# Designing a nanobody against an OmpR/PhoB-type domain

The target was a bacterial OmpR/PhoB-type domain-containing protein, and the binder was a nanobody, numbered here sequentially along its chain. All structures and binding outcomes below came from computation, and none was measured.

Target sequence: MTKQEIKLLKYFVENEGRVIPRSELLEKIWGLPGHINTRAPDQFIRRLRKTFEPDPAQPKYFLTIRDAGYRFVSDTETS

Starting nanobody: QVQLVESGGGLVQAGGSLRLSCAASGSTFDDLNMGWYRQAPGKQRDFLAVIPDDDDPIYADSVKGRFTISRDNAKNTAYLQMNSLKVEDTAVYYCAAIGLYYDGDKYWGQGTQVTVSS

Modelled complex:
Amino acid sequence: MTKQEIKLLKYFVENEGRVIPRSELLEKIWGLPGHINTRAPDQFIRRLRKTFEPDPAQPKYFLTIRDAGYRFVSDTETS
Amino acid sequence: QVQLVESGGGLVQAGGSLRLSCAASGSTFDDLNMGWYRQAPGKQRDFLAVIPDDDDPIYADSVKGRFTISRDNAKNTAYLQMNSLKVEDTAVYYCAAIGLYYDGDKYWGQGTQVTVSS
């Protein structure tokens, strides 16, 4: 994993359960203005899914929350 | 504390090229995401590019394919190669540095003027 991917993973783990907007990820992880038109957060989520999801096409840990952002949950805390 | 010094700005004809440099000091360069922004008179500062230490760069759509960000960690320096310059690229160009940690400070250089004449 790259330093940037590790930074993203740490941020999600430290914010488990919270929906994190794309704009927040851009600002915190890349230091970009939150409104920049880039697919970088989405591409990095795809990389995390390829690494950690049993089936990246049906993610259980790194969830897309439509129109809101992304959310990390662990298996041990699902109910 | 990070200190950033830009250089390489100047006057260039449309269609020409310039290479900007940003020398960084005061922190471990490998821990910095390096970026370039620009600000035209009367406008807000616009993002151009950012390059993490060990990952692919990100570009604004307006400069993708024309501008290339790079870094030389041995020299603590980031670069912006600007090709196919247009009059609308005229601005003050700023280097930025952002720490690897998500609560790290953002640092700016003094800016270097780029003027593109038709």

In the starting model, the binder's CDR1 and CDR2 met the target's first residues, Thr2, Lys3 and Gln4, with CDR2 also reaching Phe44 and Arg47. Framework residues Tyr37 and Phe47 lay against the target's loop from Gly31 to Ile36, while CDR3 touched Lys7, Gly31 and their surroundings. Each mutant was built on the baseline, the best design up to that point. Substitutions always refer to the binder.

## 1. D55N

Asp55 in CDR2 formed a salt bridge with the target's Arg47, hydrogen-bonded to Thr2 and touched Phe44, close to the like-charged Glu5. With D55N, predicted binding moved downward. The mutant could not be placed reliably. Asparagine keeps the size but drops the charge, so the attraction to Arg47 probably mattered more than any repulsion from Glu5.

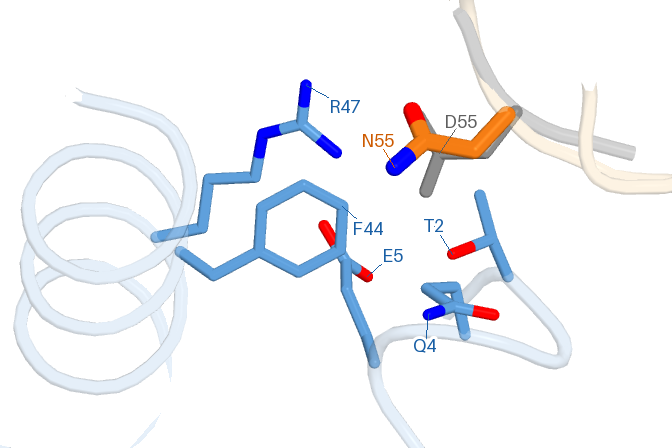
D55N laid onto the baseline pose near Thr2, Glu5, Phe44 and Arg47, with the old side chain gray, the new one orange and target residues blue. Each close-up shows one of several predicted models, with close polar atoms joined by dashes; some don't hold up in repeat predictions, and the text doesn't count them.

## 2. D31Y

Asp31 in CDR1 had no lasting contact with the target. The binder with D31Y was predicted to outbind the baseline. Tyr31 rested against the target's Lys3, whose long hydrocarbon stem suits an aromatic ring. Other contacts shifted too, including loss of the binder's Asp30 backbone bond to Lys3, but the ring plausibly supplied the gain. D31Y was carried forward.

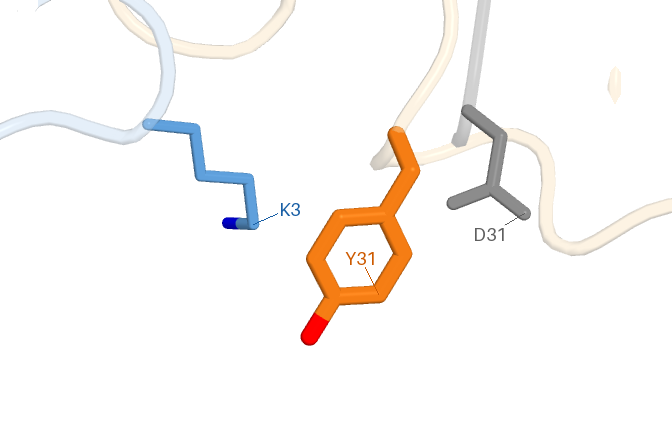
D31Y beside the target's Lys3.

## 3. D56F

Asp56 in CDR2 also lacked a steady partner. With D56F engineered in, the target was expected to find the binder a tighter partner. Phe56 settled against the target's Ala40 and Phe44, probably covering a nonpolar helix surface that aspartate had left unused. D56F joined the baseline.

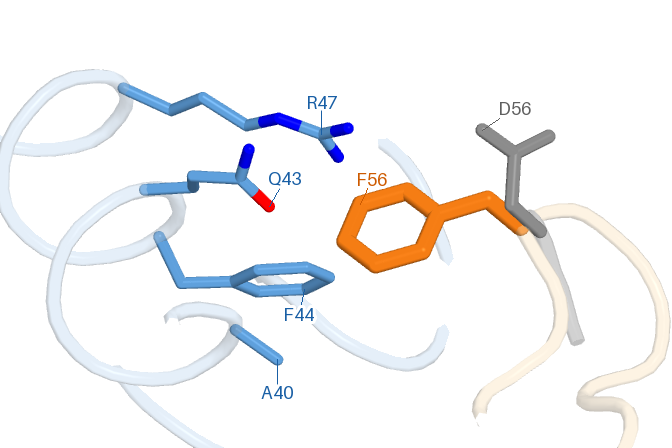
D56F with the target's Ala40, Gln43, Phe44 and Arg47.

## 4. V50Y

Val50 in CDR2 touched the target's Leu32. V50Y sent predicted binding sharply downward. Tyr50 contacted Trp30 and Leu32 and hydrogen-bonded to the Trp30 backbone, but the binder's Tyr37 lost its bond to Gly31, and Tyr31 left Lys3. The larger ring probably disturbed the surrounding fit.

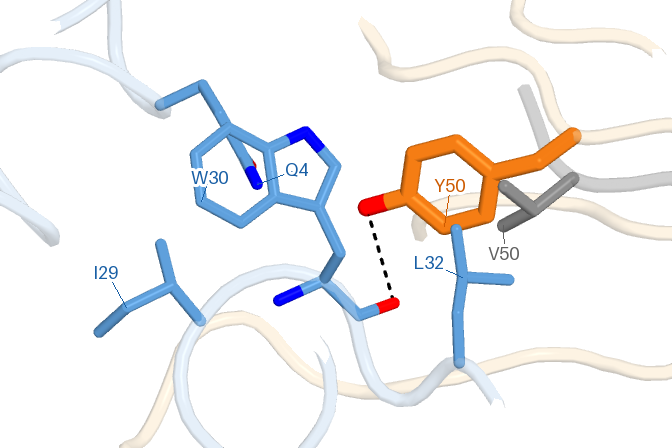
V50Y with the target's Gln4, Ile29, Trp30 and Leu32.

## 5. Y31N, D53Y, F56P and L100I

Tyr31 leaned on the target's Lys3, Asp53 in CDR2 formed a salt bridge with it, Phe56 covered Ala40 and Phe44, and Leu100 in CDR3 grazed Lys7. The binder with Y31N, D53Y, F56P and L100I was predicted to underperform the baseline badly. Tyr53 and Ile100 touched Lys3, and Ile100 made a backbone bond to Lys7, but Asn31 and Pro56 hardly reached the target. Losing the salt bridge and the earlier aromatic contacts may all have contributed.

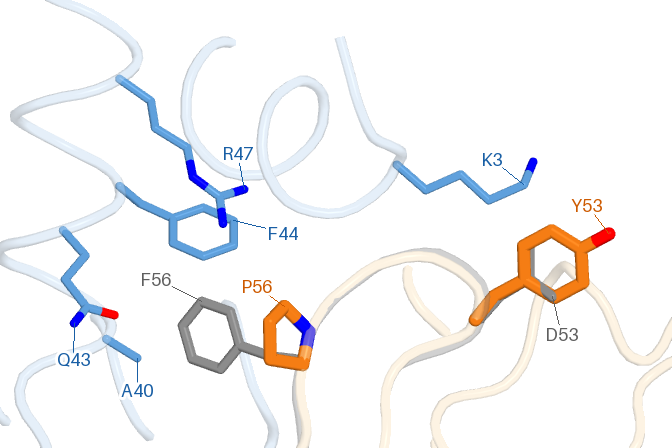
F56P and D53Y with the target's Lys3, Ala40, Phe44 and Arg47.

## 6. F56L

Phe56 lay against the target's Ala40 and Phe44. With F56L, the target was expected to find the binder a much looser partner. Leu56 held no stable contact, suggesting that this site needed the reach and flat face of a ring as well as hydrophobicity.

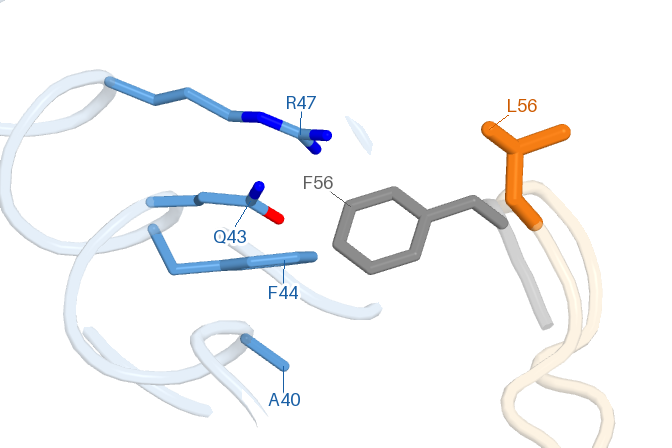
F56L with the target's Ala40, Gln43, Phe44 and Arg47.

## 7. D53E, D54H, I98A and L100N

In CDR2, Asp53 paired with the target's Lys3, while Asp54 touched Thr2 and bonded to the Lys3 backbone. In CDR3, Ile98 met Gly31 and Leu100 brushed Lys7. With D53E, D54H, I98A and L100N, predicted binding fell steeply. No dependable pose emerged, and the loss could not be traced to any one substitution.

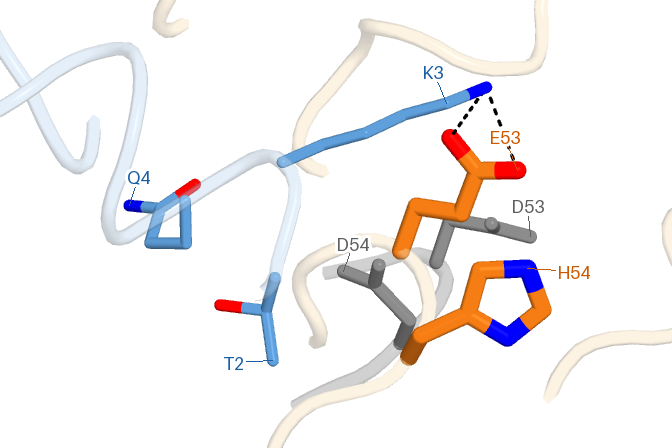
D54H and D53E with the target's Thr2, Lys3 and Gln4.

## 8. I98L

Ile98 sat against the target's Gly31. The binder with I98L was predicted to roughly match the baseline. Leu98 reached Trp30 as well as Gly31, while the binder's Tyr102 lost touch with Lys7. Either nonpolar isomer apparently fitted, and the baseline kept isoleucine.

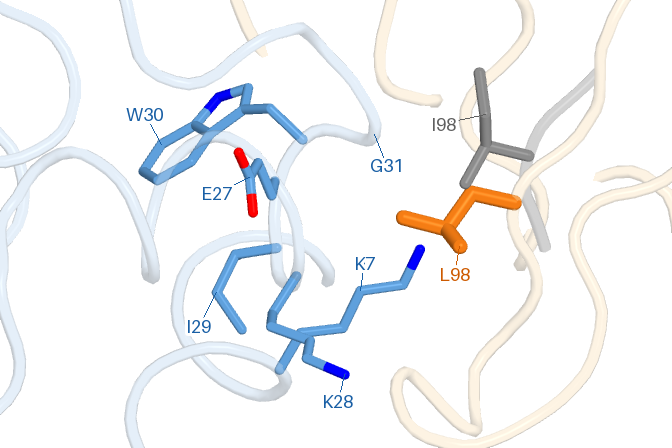
I98L with the target's Lys7 and residues Glu27 to Gly31.

## 9. D53F, I58H, L100G and K106H

Asp53 paired with the target's Lys3, and Ile58 in CDR2 nestled among Trp30, Leu32, Thr38 and Ala40. In CDR3, Leu100 skimmed Lys7 and Lys106 bonded to the Gly31 backbone. Given D53F, I58H, L100G and K106H, the target was expected to find the binder a far looser partner. The complex could not be modelled with confidence. Removing a salt bridge and putting polar histidine in a largely nonpolar site were plausible causes, though neither was tested alone.

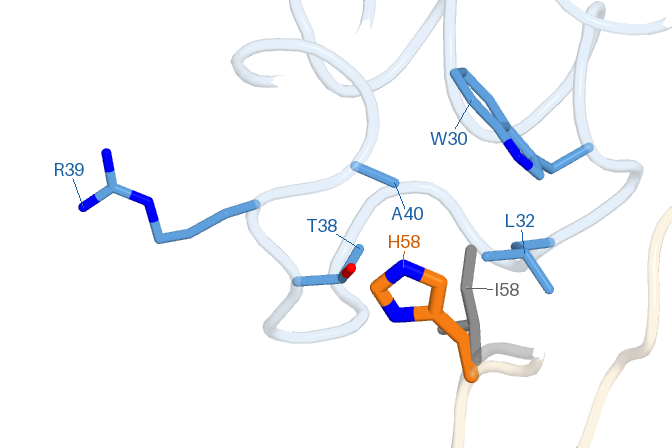
I58H laid onto the baseline pose among the target's Trp30, Leu32, Thr38 and Ala40.

## 10. D55E

Asp55 bridged to the target's Arg47, bonded to Thr2 and touched Gln4 and Phe44. D55E moved predicted binding strongly downward. Glu55 kept those contacts but came close to the target's Glu5, while the binder's Phe56 lost Ala40 and its Asp61 lost a hydrogen bond to Asn37. Charge was evidently not enough, and the extra methylene probably displaced its neighbours.

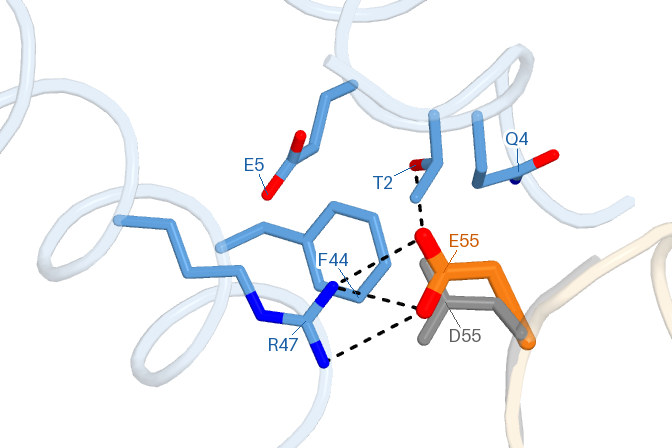
D55E with the target's Thr2, Gln4, Glu5, Phe44 and Arg47.

## 11. D55G

Asp55 linked the target's Thr2 and Arg47. The binder with D55G was predicted to fall far short of the baseline, and its placement was uncertain. Glycine has no side chain to reach either partner. Together with the asparagine and glutamate mutants, this suggested a need for both negative charge and aspartate's length.

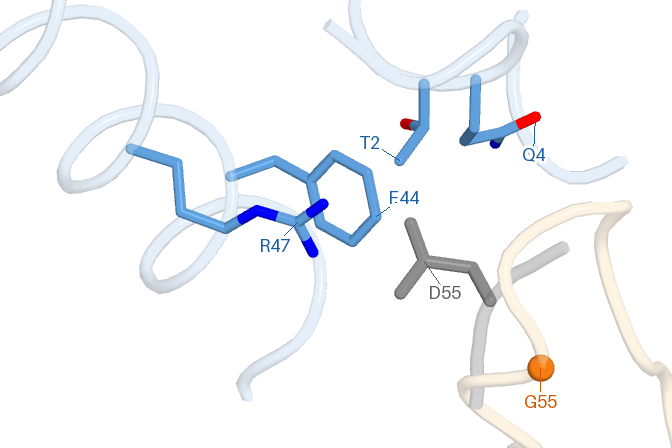
D55G with the target's Thr2, Gln4, Phe44 and Arg47.

## 12. D54Y

Asp54 fitted against the target's Thr2 and Lys3 and bonded to the Lys3 backbone. With D54Y, the target was expected to find the binder a much looser partner. No trustworthy pose resulted. A small carboxylate suits the exposed backbone NH groups at the start of a helix, a role tyrosine probably could not fill.

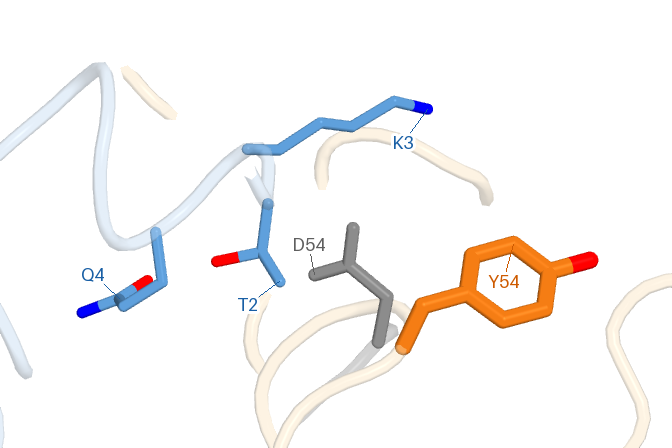
D54Y with the target's Thr2, Lys3 and Gln4.

## 13. N33D, F56D, I98F and G99D

Asn33 in CDR1 hydrogen-bonded to the target's Gln4, Phe56 covered Ala40 and Phe44, Ile98 touched Gly31, and Gly99 in CDR3 made a backbone bond to Lys7. With N33D, F56D, I98F and G99D, predicted binding dropped sharply. The mutant had no reliable placement. F56D reversed an earlier gain, but the other substitutions may also have contributed.

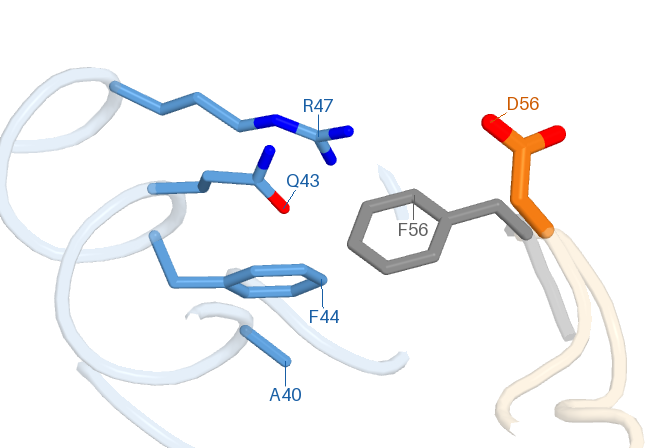
F56D laid onto the baseline pose near the target's Ala40, Gln43, Phe44 and Arg47.

## 14. I98L, G99D, D105P and K106M

In CDR3, Ile98 and Lys106 touched the target's Gly31, with Lys106 also bonding to its backbone. Gly99 bonded to Lys7, and Asp105 had no regular partner. The binder with I98L, G99D, D105P and K106M was predicted to outbind the baseline by a wide margin.

Leu98 contacted Trp30 and Gly31, Met106 stayed against Gly31, and neither Asp99 nor Pro105 engaged the target steadily. The binder's Asp53 and Leu100 gained packing against Lys3, while Tyr102 left Lys7, Lys10 and Tyr11. Since I98L alone had been neutral, the gain probably required some of the others, perhaps through a reshaped CDR3, but the contacts did not settle this. The whole set was carried forward.

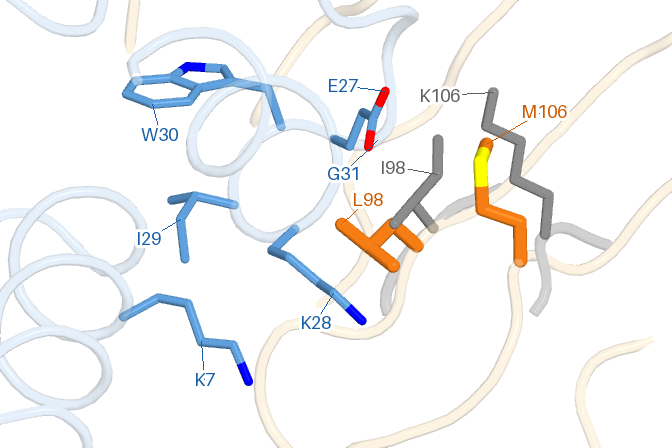
I98L and K106M with the target's Lys7 and residues Glu27 to Gly31.

## 15. Y31L

Tyr31 rested on the target's Lys3. With Y31L, the target was expected to find the binder a looser partner. Leu31 still touched Lys3, although the binder's Asp61 lost its bond to Asn37. As tyrosine had now beaten both aspartate and leucine, an aromatic face probably suited this lysine best.

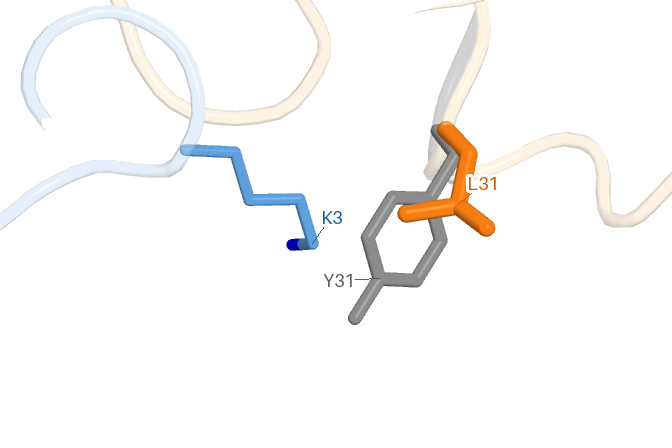
Y31L beside the target's Lys3.

## 16. V50Y

In this baseline, Val50 made only light contact with the target's Trp30 and Leu32. V50Y again sent predicted binding far downward, this time without a credible pose. Light contact apparently did not mean there was room for a ring.

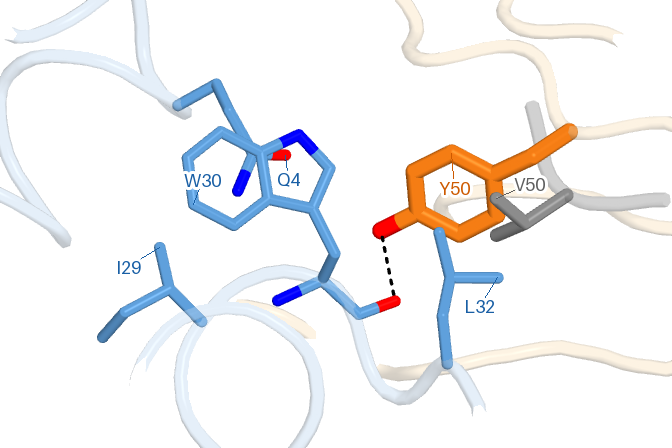
V50Y with the target's Gln4, Ile29, Trp30 and Leu32.

## The resulting design

The best design was mutant 14, carrying D31Y, D56F, I98L, G99D, D105P and K106M. Its predicted binding was far better than the starting nanobody's, and its interface was modelled with confidence.

Final nanobody: QVQLVESGGGLVQAGGSLRLSCAASGSTFDYLNMGWYRQAPGKQRDFLAVIPDDDFPIYADSVKGRFTISRDNAKNTAYLQMNSLKVEDTAVYYCAALDLYYDGPMYWGQGTQVTVSS

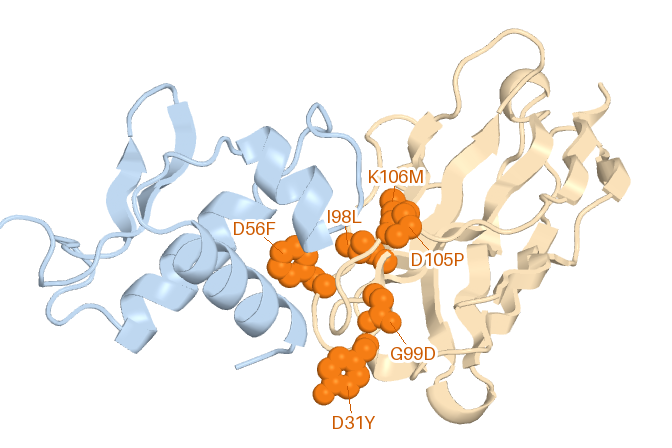
The final complex, with the target pale blue, the binder pale orange and side chains that differ from the start as orange spheres.

## What the target wanted

The predictions favored an acidic CDR2 flanked by aromatic rings. The binder's Asp53 and Asp54 paired with the target's Lys3, and Asp55 joined Thr2 to Arg47, where no tested replacement served as well. Tyrosine was favored at binder position 31, against Lys3, and phenylalanine at 56, against Ala40 and Phe44.

Along the target's stretch from Trp30 to Ile36, the final model used nonpolar side chains: Phe47, Ile58, Leu98 and Met106. Binder residues Asn33, Tyr37 and Asp61 added hydrogen bonds, and Asp103 formed a salt bridge with the target's Lys7. Most of these were never varied alone, and the CDR3 substitutions were supported only as a set.

The predictions argued against tyrosine at binder positions 50 and 54, leucine in place of the rings at 31 and 56, and any neutralizing or lengthening of Asp55.